The target is nicotinic acid mononucleotide adenyltransferase from Flavobacteriaceae.

Target sequence: MKNFTFLLMFAIALTGAYAQQKKEQHLNKETNLIEVTYYHNNDQVSQQGTFNLEGRLHGKWISYNEQGVKITEGSYDNGIKTGKWFFWSQDGVKEIIYDNNSIASINESTNKTRLVDKH

Starting minibinder sequence: EEEDEDEIINQIQSDLKIQMLQQIIDQLERQMQELNSKPGGSKEDFKFLLKLYDQFQQEAFAEMRKQQQ

Folding the sequences together gives this model.
Amino acid sequence: MKNFTFLLMFAIALTGAYAQQKKEQHLNKETNLIEVTYYHNNDQVSQQGTFNLEGRLHGKWISYNEQGVKITEGSYDNGIKTGKWFFWSQDGVKEIIYDNNSIASINESTNKTRLVDKH
Amino acid sequence: EEEDEDEIINQIQSDLKIQMLQQIIDQLERQMQELNSKPGGSKEDFKFLLKLYDQFQQEAFAEMRKQQQ
């Protein structure tokens, strides 16, 4: 793990670092929220949501993996995770309830909207 | 002119930090998905990984926000 691993991680960062993360953003004057979309290096959407005018995470946020598969979905209130959040995997989805950024519960959800061929 | 070089260096350093944070976030996502796919996967282990995921994601968003200022 020592110096060799550090040098390898540094070299990996240098080869990928000049690829600035692609994003689009737009102020929606009707909602006063800044709509933002971030992309993976393969141009698939990685994250999508909104910021409030103070620049804090707000509203619904969704993340995706590099294959376009939804991974997380939930809401922020002024930078704070609140309410129900979902985390998708091959065998289903976990429902996470947040209370002021704290994890209040983690449960299996019965709403499985994706077909998983494995296990 | 010197101001331009410092800004370019700061942007490169910020880009590197974001990419490193994103790699860590991606690894945590994979570990959480693997944990969910196994019978008997520990809820406490998932919760621990989720707390780390949340912390690194917030750090990445904070760094991304700095690039807009």
């Amino acid at each position: 793990m020592k110096n060799f691993t550090f040098l390898l991680m540094f070299a990996i960062a240098l080869t990928g670092a000049y690829a600035q993360q692609k994003k689009e953003q737009h102020l929606n004057k009707e909602t006063n929220l800044i709509e933002v979309t971030y992309y993976h290096n393969n141009d698939q959407v990685s994250q999508q949501g909104t910021f409030n005018l103070e620049g804090r995470l707000h509203g619904k946020w969704i993340s995706y993996n590099e294959q376009g598969v939804k991974i997380t979905e939930g809401s922020y209130d002024n930078g704070i995770k609140t309410g129900k959040w979902f985390f998708w995997s091959q065998d289903g989805v976990k429902e996470i309830i947040y209370d002021n950024n704290s994890i209040a519960s983690i449960n299996e959800s019965t709403n499985k909207t994706r077909l998983v061929d494995k296990h | 002119e010197e101001e331009d070089e410092d800004e370019i260096i700061n942007q490169i350093q910020s880009d590197l930090k974001i990419q490193m944070l994103q790699q860590i976030i991606d690894q945590l996502e994979r570990q959480m998905q693997e944990l969910n796919s196994k019978p008997g996967g520990s809820k406490e282990d998932f919760k621990f990984l989720l707390k780390l995921y949340d912390q690194f994601q917030q750090e990445a968003f904070a760094e991304m926000r700095k690039q807009q200022q």

All structures and binding outcomes here come from computation, not experiment.

## Variant 1: Q57E

Claim: the Q57E variant and the starting design, our first incumbent, bind the target about equally. True or false?

Result: False; the variant is predicted to bind worse. Q57, on the binder's second helix, only grazes target Q47, Y76 and K81. Glutamate keeps the shape but adds a negative charge, which may be unwelcome here. The variant cannot be placed reliably on the target, so the cause is uncertain.

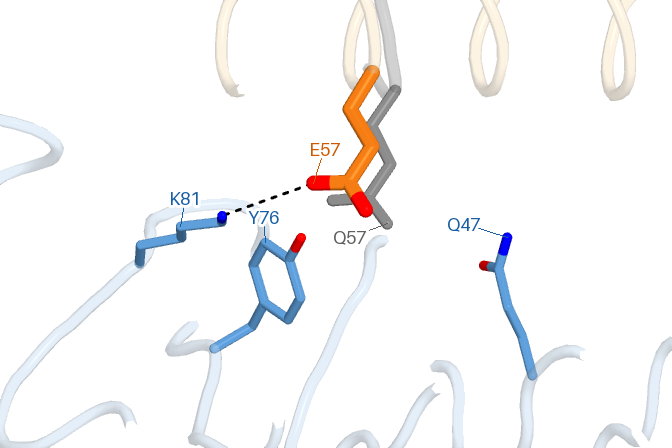
Q57E is shown with the old side chain in gray, the new one in orange, and target Q47, Y76 and K81 in blue. Throughout, dashed lines are the polar contacts of just the one model drawn; a bond that most other predictions lack is treated as absent in the text.

## Variant 2: D54T

Make a call on D54T: keep, cut, or indifferent?

Result: Cut; predicted binding worsens greatly. D54, on helix 2, lies against target K81 and Y98, forming a salt bridge with the lysine and a hydrogen bond with the tyrosine. The variant has no dependable bound structure, but threonine is uncharged and cannot form that bridge, a likely reason for the loss.

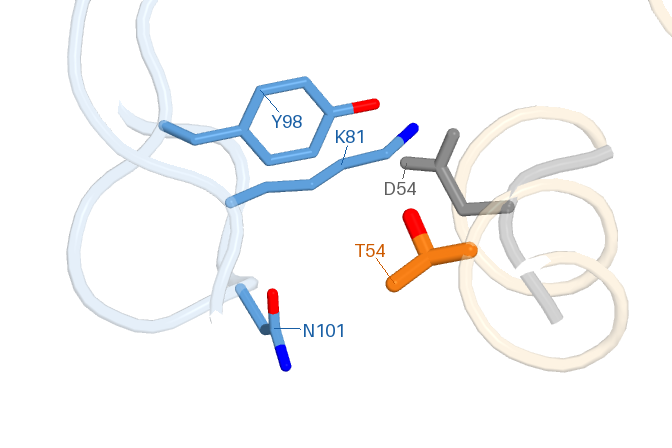
D54T is shown with target K81, Y98 and N101.

## Variant 3: D54N

Would the D54N variant bind more weakly than the incumbent, or more strongly?

Result: Far more weakly, by prediction. Asparagine is about the size of aspartate and could in principle still hydrogen-bond to target Y98, yet no convincing complex emerges. Together with D54T, this suggests that the negative charge facing target K81 is what matters.

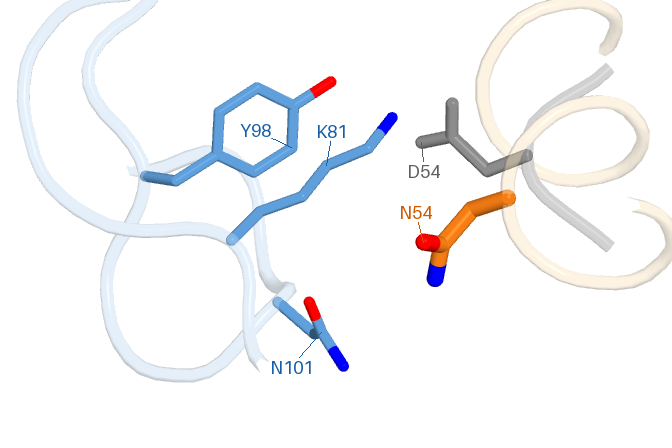
D54N appears beside target K81, Y98 and N101.

## Variant 4: L50Q

Does binding rise after L50Q?

Result: No, computed binding falls steeply. L50, on helix 2, rests against target I96 and I103, a purely hydrocarbon contact. The variant's placement is uncertain, but a polar amide there would probably give up water without finding hydrogen-bond partners in return.

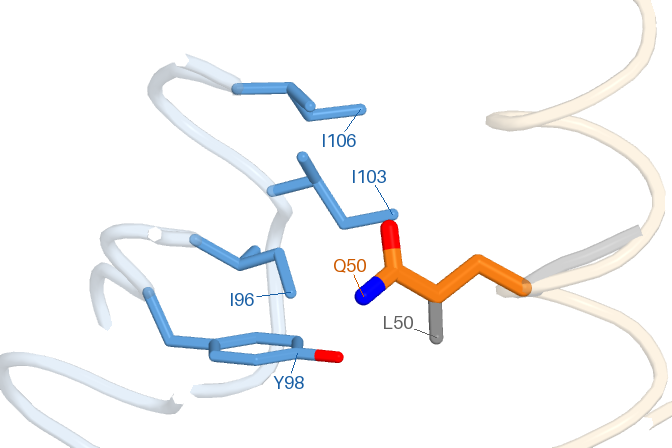
L50Q is overlaid on the earlier design's pose, with target I96, Y98, I103 and I106.

## Variant 5: Q68L

Claim: the Q68L variant and the incumbent bind about equally. True or false?

Result: False; the variant is predicted to bind far better. Q68, in the binder's tail beyond helix 2, only brushes target K23 and Q25, whereas leucine settles against target F51. Covering that aromatic ring with a nonpolar side chain plausibly anchors this end of the binder. Binder I12 and Q13 also gain contact with target M9. The Q68L variant becomes the incumbent.

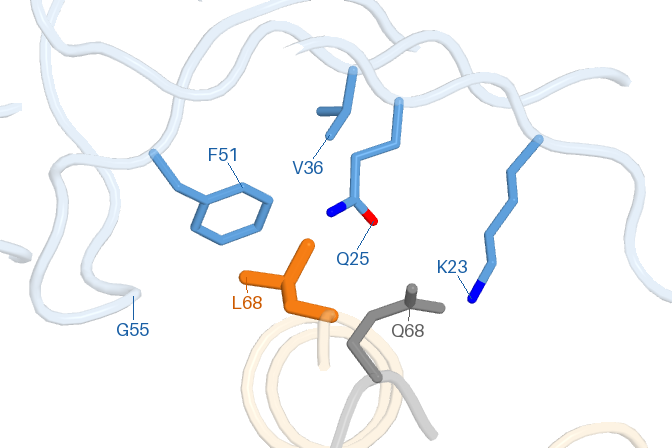
Q68L is shown among target K23, Q25, V36, F51 and G55.

## Variant 6: Q22D

What is the call on Q22D: keep, cut, or indifferent?

Result: Indifferent; modelled binding is flat. Q22, on helix 1, skims target Q21 and Q47, and aspartate merely skims target H40 instead. Binder I12 gains contact with target Y18, and binder D15 with target Q21, while binder I9 and D54 lose their packing against target F6 and K81, respectively. These shifts may offset one another, and the swap is not carried forward.

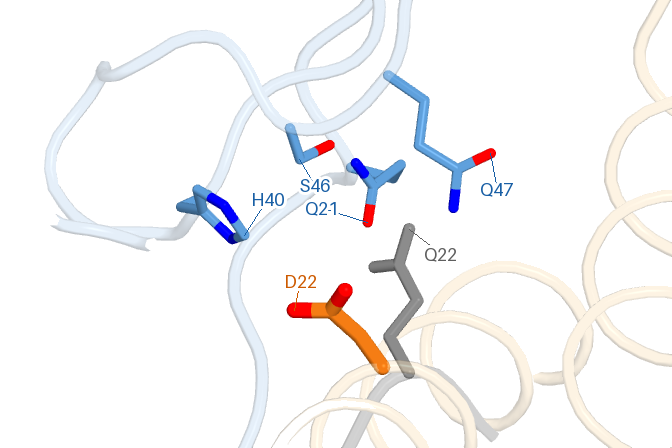
Q22D appears with target Q21, H40, S46 and Q47.

## Variant 7: F61W

Would F61W make binding weaker or stronger than the incumbent's?

Result: Weaker, the prediction says. F61, on helix 2, nestles against target Q47, L57 and W61. Tryptophan keeps these partners and also reaches target Y38 and F51. Elsewhere, binder Q57 and R65 gain contacts with target K81 and R56, but binder I9 and Q13 lose theirs with target F6 and M9. The larger ring may shift the binder at the expense of helix 1, though the contacts do not settle this.

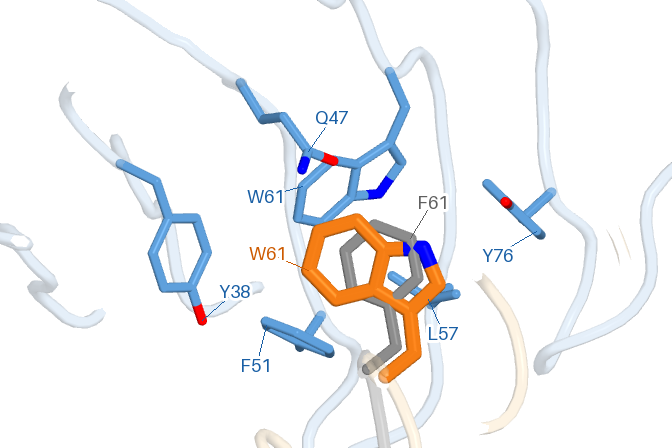
Binder swap F61W is shown amid target Y38, Q47, F51, L57, W61 and Y76.

## Variant 8: K47F

Determine whether binding rises after K47F.

Result: No, it is predicted to fall sharply. K47, on helix 2, lies across target I103 and I106. Phenylalanine might seem suited to those isoleucines, but the variant finds no well-defined position on the target. Perhaps lysine can lay its flexible stem on them while leaving its charge in water, an arrangement a rigid ring cannot copy.

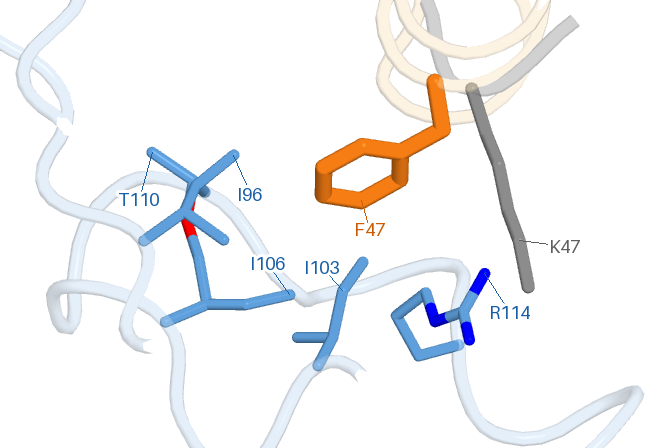
K47F appears with target I96, I103, I106, T110 and R114.

## Variant 9: E29Y

Claim: the E29Y variant binds about as well as the incumbent. True or false?

Result: False; its computed binding is worse. E29, on helix 1, leans on target I71. Tyrosine keeps that contact, reaches target F87 and hydrogen-bonds to the backbone of target W88. However, binder Q33 loses those same interactions with F87 and W88, and binder I9 loses target F6. The bulky ring seems to displace a useful neighbor.

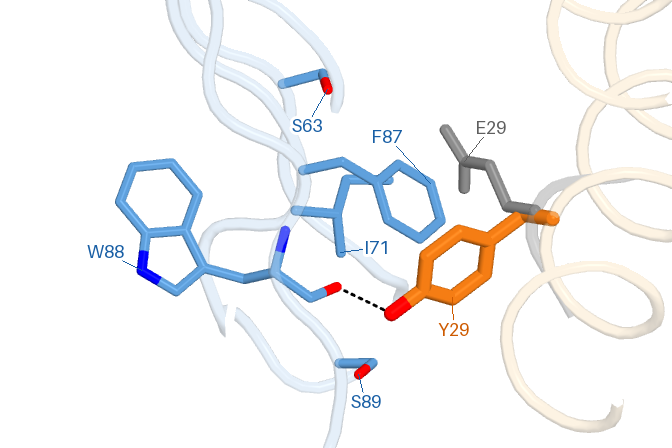
E29Y is shown with target S63, I71, F87, W88 and S89.

## Variant 10: F46H

Make a call on F46H: keep, cut, or indifferent?

Result: Cut; binding is expected to be much worse. F46, on helix 2, fits among target F87, K94 and I106. Histidine is also aromatic, but being smaller and more polar, it probably suits this largely nonpolar site poorly. No trustworthy bound structure of the variant is available to confirm this.

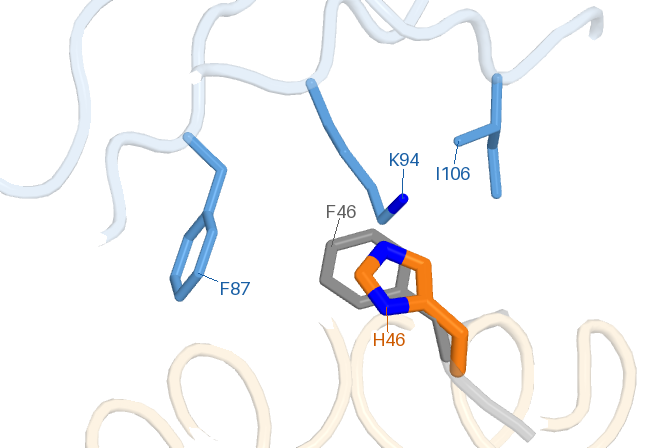
F46H is superimposed on the earlier design's pose, with target F87, K94 and I106.

## Variant 11: M64I

Would the M64I variant bind more weakly than the incumbent, or more strongly?

Result: Much more weakly, as modelled. M64, late in helix 2, rests on target Y38, and with isoleucine the binder's placement becomes unreliable. Both side chains are hydrophobic, so shape is the likelier cause: isoleucine is shorter and branches next to the backbone, which may keep it from lying along the ring.

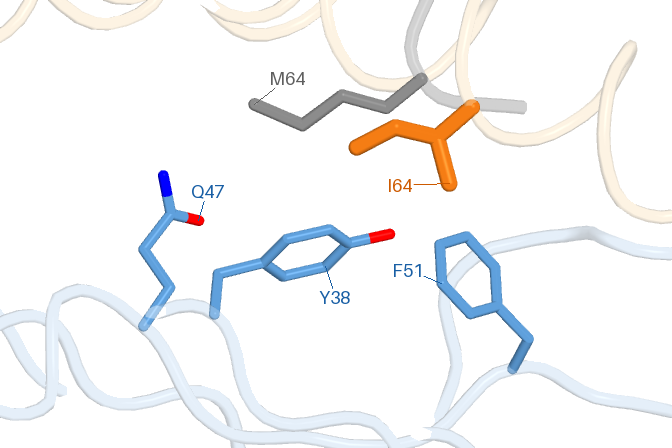
M64I appears beside target Y38, Q47 and F51.

## Variant 12: E29I

Does binding rise after E29I?

Result: Yes, predicted binding rises. Isoleucine meets target I71 as glutamate does, but makes the pairing nonpolar on both sides. Unlike tyrosine, it leaves the contacts of binder Q33 intact, and binder N36 gains a hydrogen bond to target S89. A compact hydrophobic group seems to suit this spot. E29I joins Q68L in the incumbent.

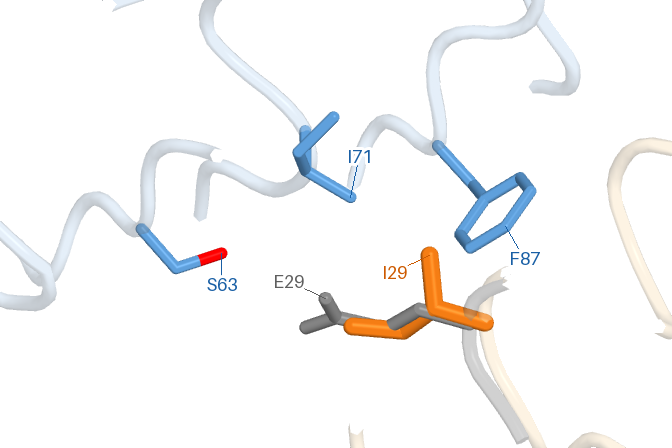
E29I is shown with target S63, I71 and F87.

## Variant 13: F61M

Claim: the F61M variant and the incumbent bind about equally. True or false?

Result: True, according to the prediction. Methionine gives up phenylalanine's contact with target Q47 but holds on to target L57 and W61. Read alongside F61W, this suggests that covering those hydrophobic residues without excess bulk matters more than having a ring. The incumbent keeps F61.

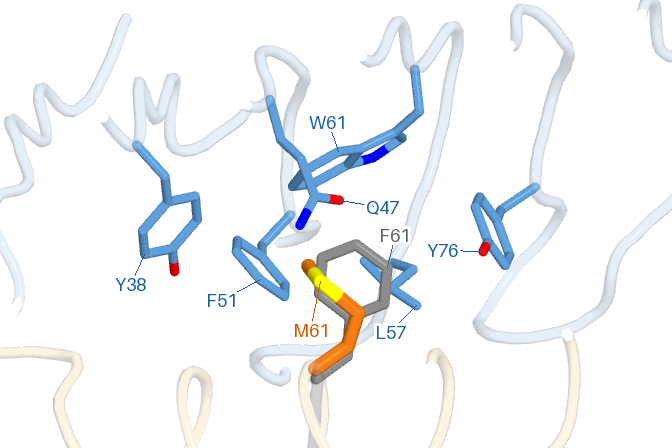
Binder swap F61M appears amid target Y38, Q47, F51, L57, W61 and Y76.

## Variant 14: E5W

What is the call on E5W: keep, cut, or indifferent?

Result: Indifferent; computed binding is about the same. E5, near the start of helix 1, touches target F6, and so does tryptophan. Pairing aromatic rings might be expected to help, and the contacts do not explain why it does not. E5 stays.

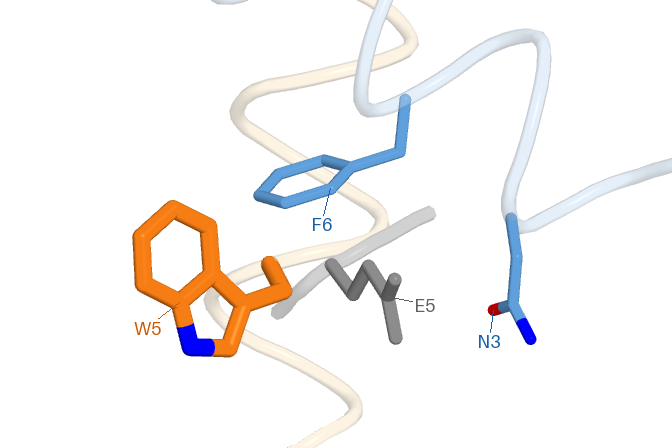
E5W is shown next to target N3 and F6.

## Variant 15: M64R

Would M64R make binding weaker or stronger than the incumbent's?

Result: Stronger, by prediction. Arginine lies against target Y38, just as methionine does. Both are long and flexible, unlike isoleucine, and arginine's positive charge may add a cation–π attraction to the ring. That is an inference, since the contact partner is unchanged. M64R joins E29I and Q68L in the incumbent.

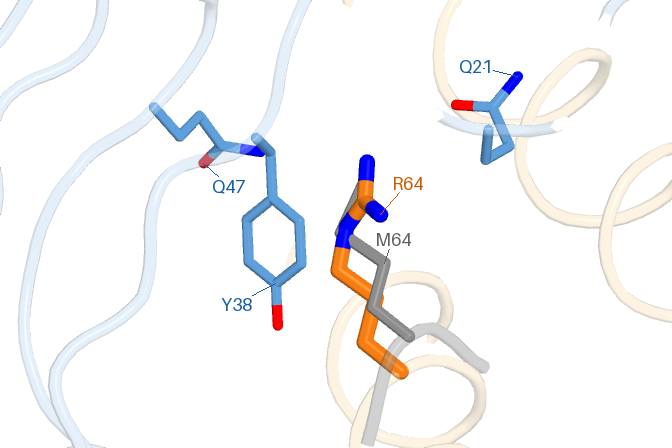
M64R appears with target Q21, Y38 and Q47.

## Variant 16: K43M

Determine whether binding rises after K43M.

Result: No, modelled binding stays flat. K43, early in helix 2, rests on target I106 and hydrogen-bonds to its backbone. Methionine loses the hydrogen bond but keeps the packing and adds contact with target K94, apparently an even trade. K43 is retained.

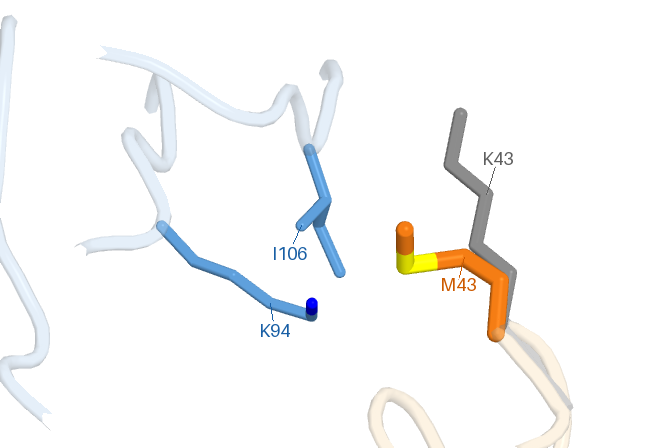
K43M is shown beside target K94 and I106.

## Variant 17: G40N

Claim: the G40N variant and the incumbent bind about equally. True or false?

Result: True; predicted binding is roughly equal. Binder position 40 lies in the loop between the helices, where neither glycine nor asparagine makes lasting contact with the target. Both residues are common in turns, which may explain the tolerance. G40 stays.

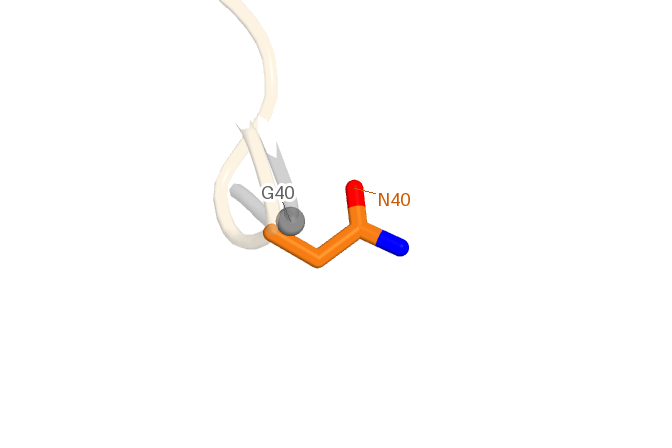
G40N is shown with no target residue near enough to draw.

## The final design

The best design is E29I+M64R+Q68L. It is predicted to bind far better than the starting design, and its interface is modelled with confidence.

Final sequence: EEEDEDEIINQIQSDLKIQMLQQIIDQLIRQMQELNSKPGGSKEDFKFLLKLYDQFQQEAFAERRKQLQ

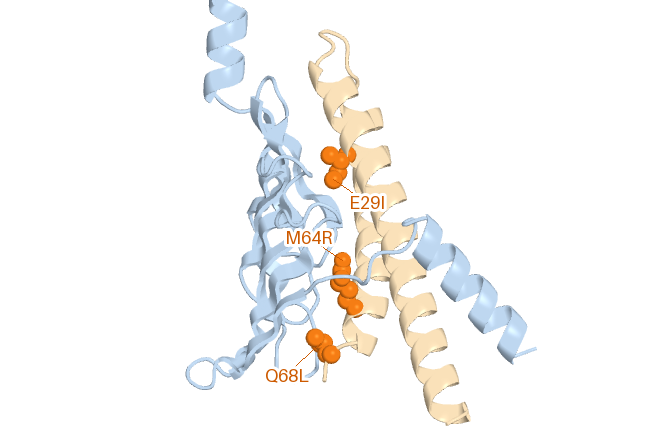
The whole final complex is shown with the target in pale blue, the binder in pale orange, and the side chains changed by E29I+M64R+Q68L as orange spheres.

## What this target wants

The predictions favor a binder whose second helix combines nonpolar packing with a well-placed negative charge. Binder F46 and L50 cover the target surface formed by F87, I96, I103 and I106, with the flexible K47 alongside, while binder D54 pairs with target K81 and Y98. Farther along, position 61 does best with phenylalanine or methionine against target L57 and W61, position 64 with a long side chain, preferably arginine, against target Y38, and position 68 with leucine against target F51.

On helix 1, they favor a compact hydrophobic residue at position 29 facing target I71, leaving binder Q33 free to hydrogen-bond to the backbone of target W88. Binder positions 5, 22, 40 and 43 each tolerate the one swap tried, without predicted gain.

The predictions argue against removing the charge at binder position 54 or adding a negative one at 57, against polar replacements at 46 and 50, and against isoleucine at 64. They also disfavor tyrosine at 29, phenylalanine at 47 and tryptophan at 61: a larger side chain can touch more of the target and still lower computed binding.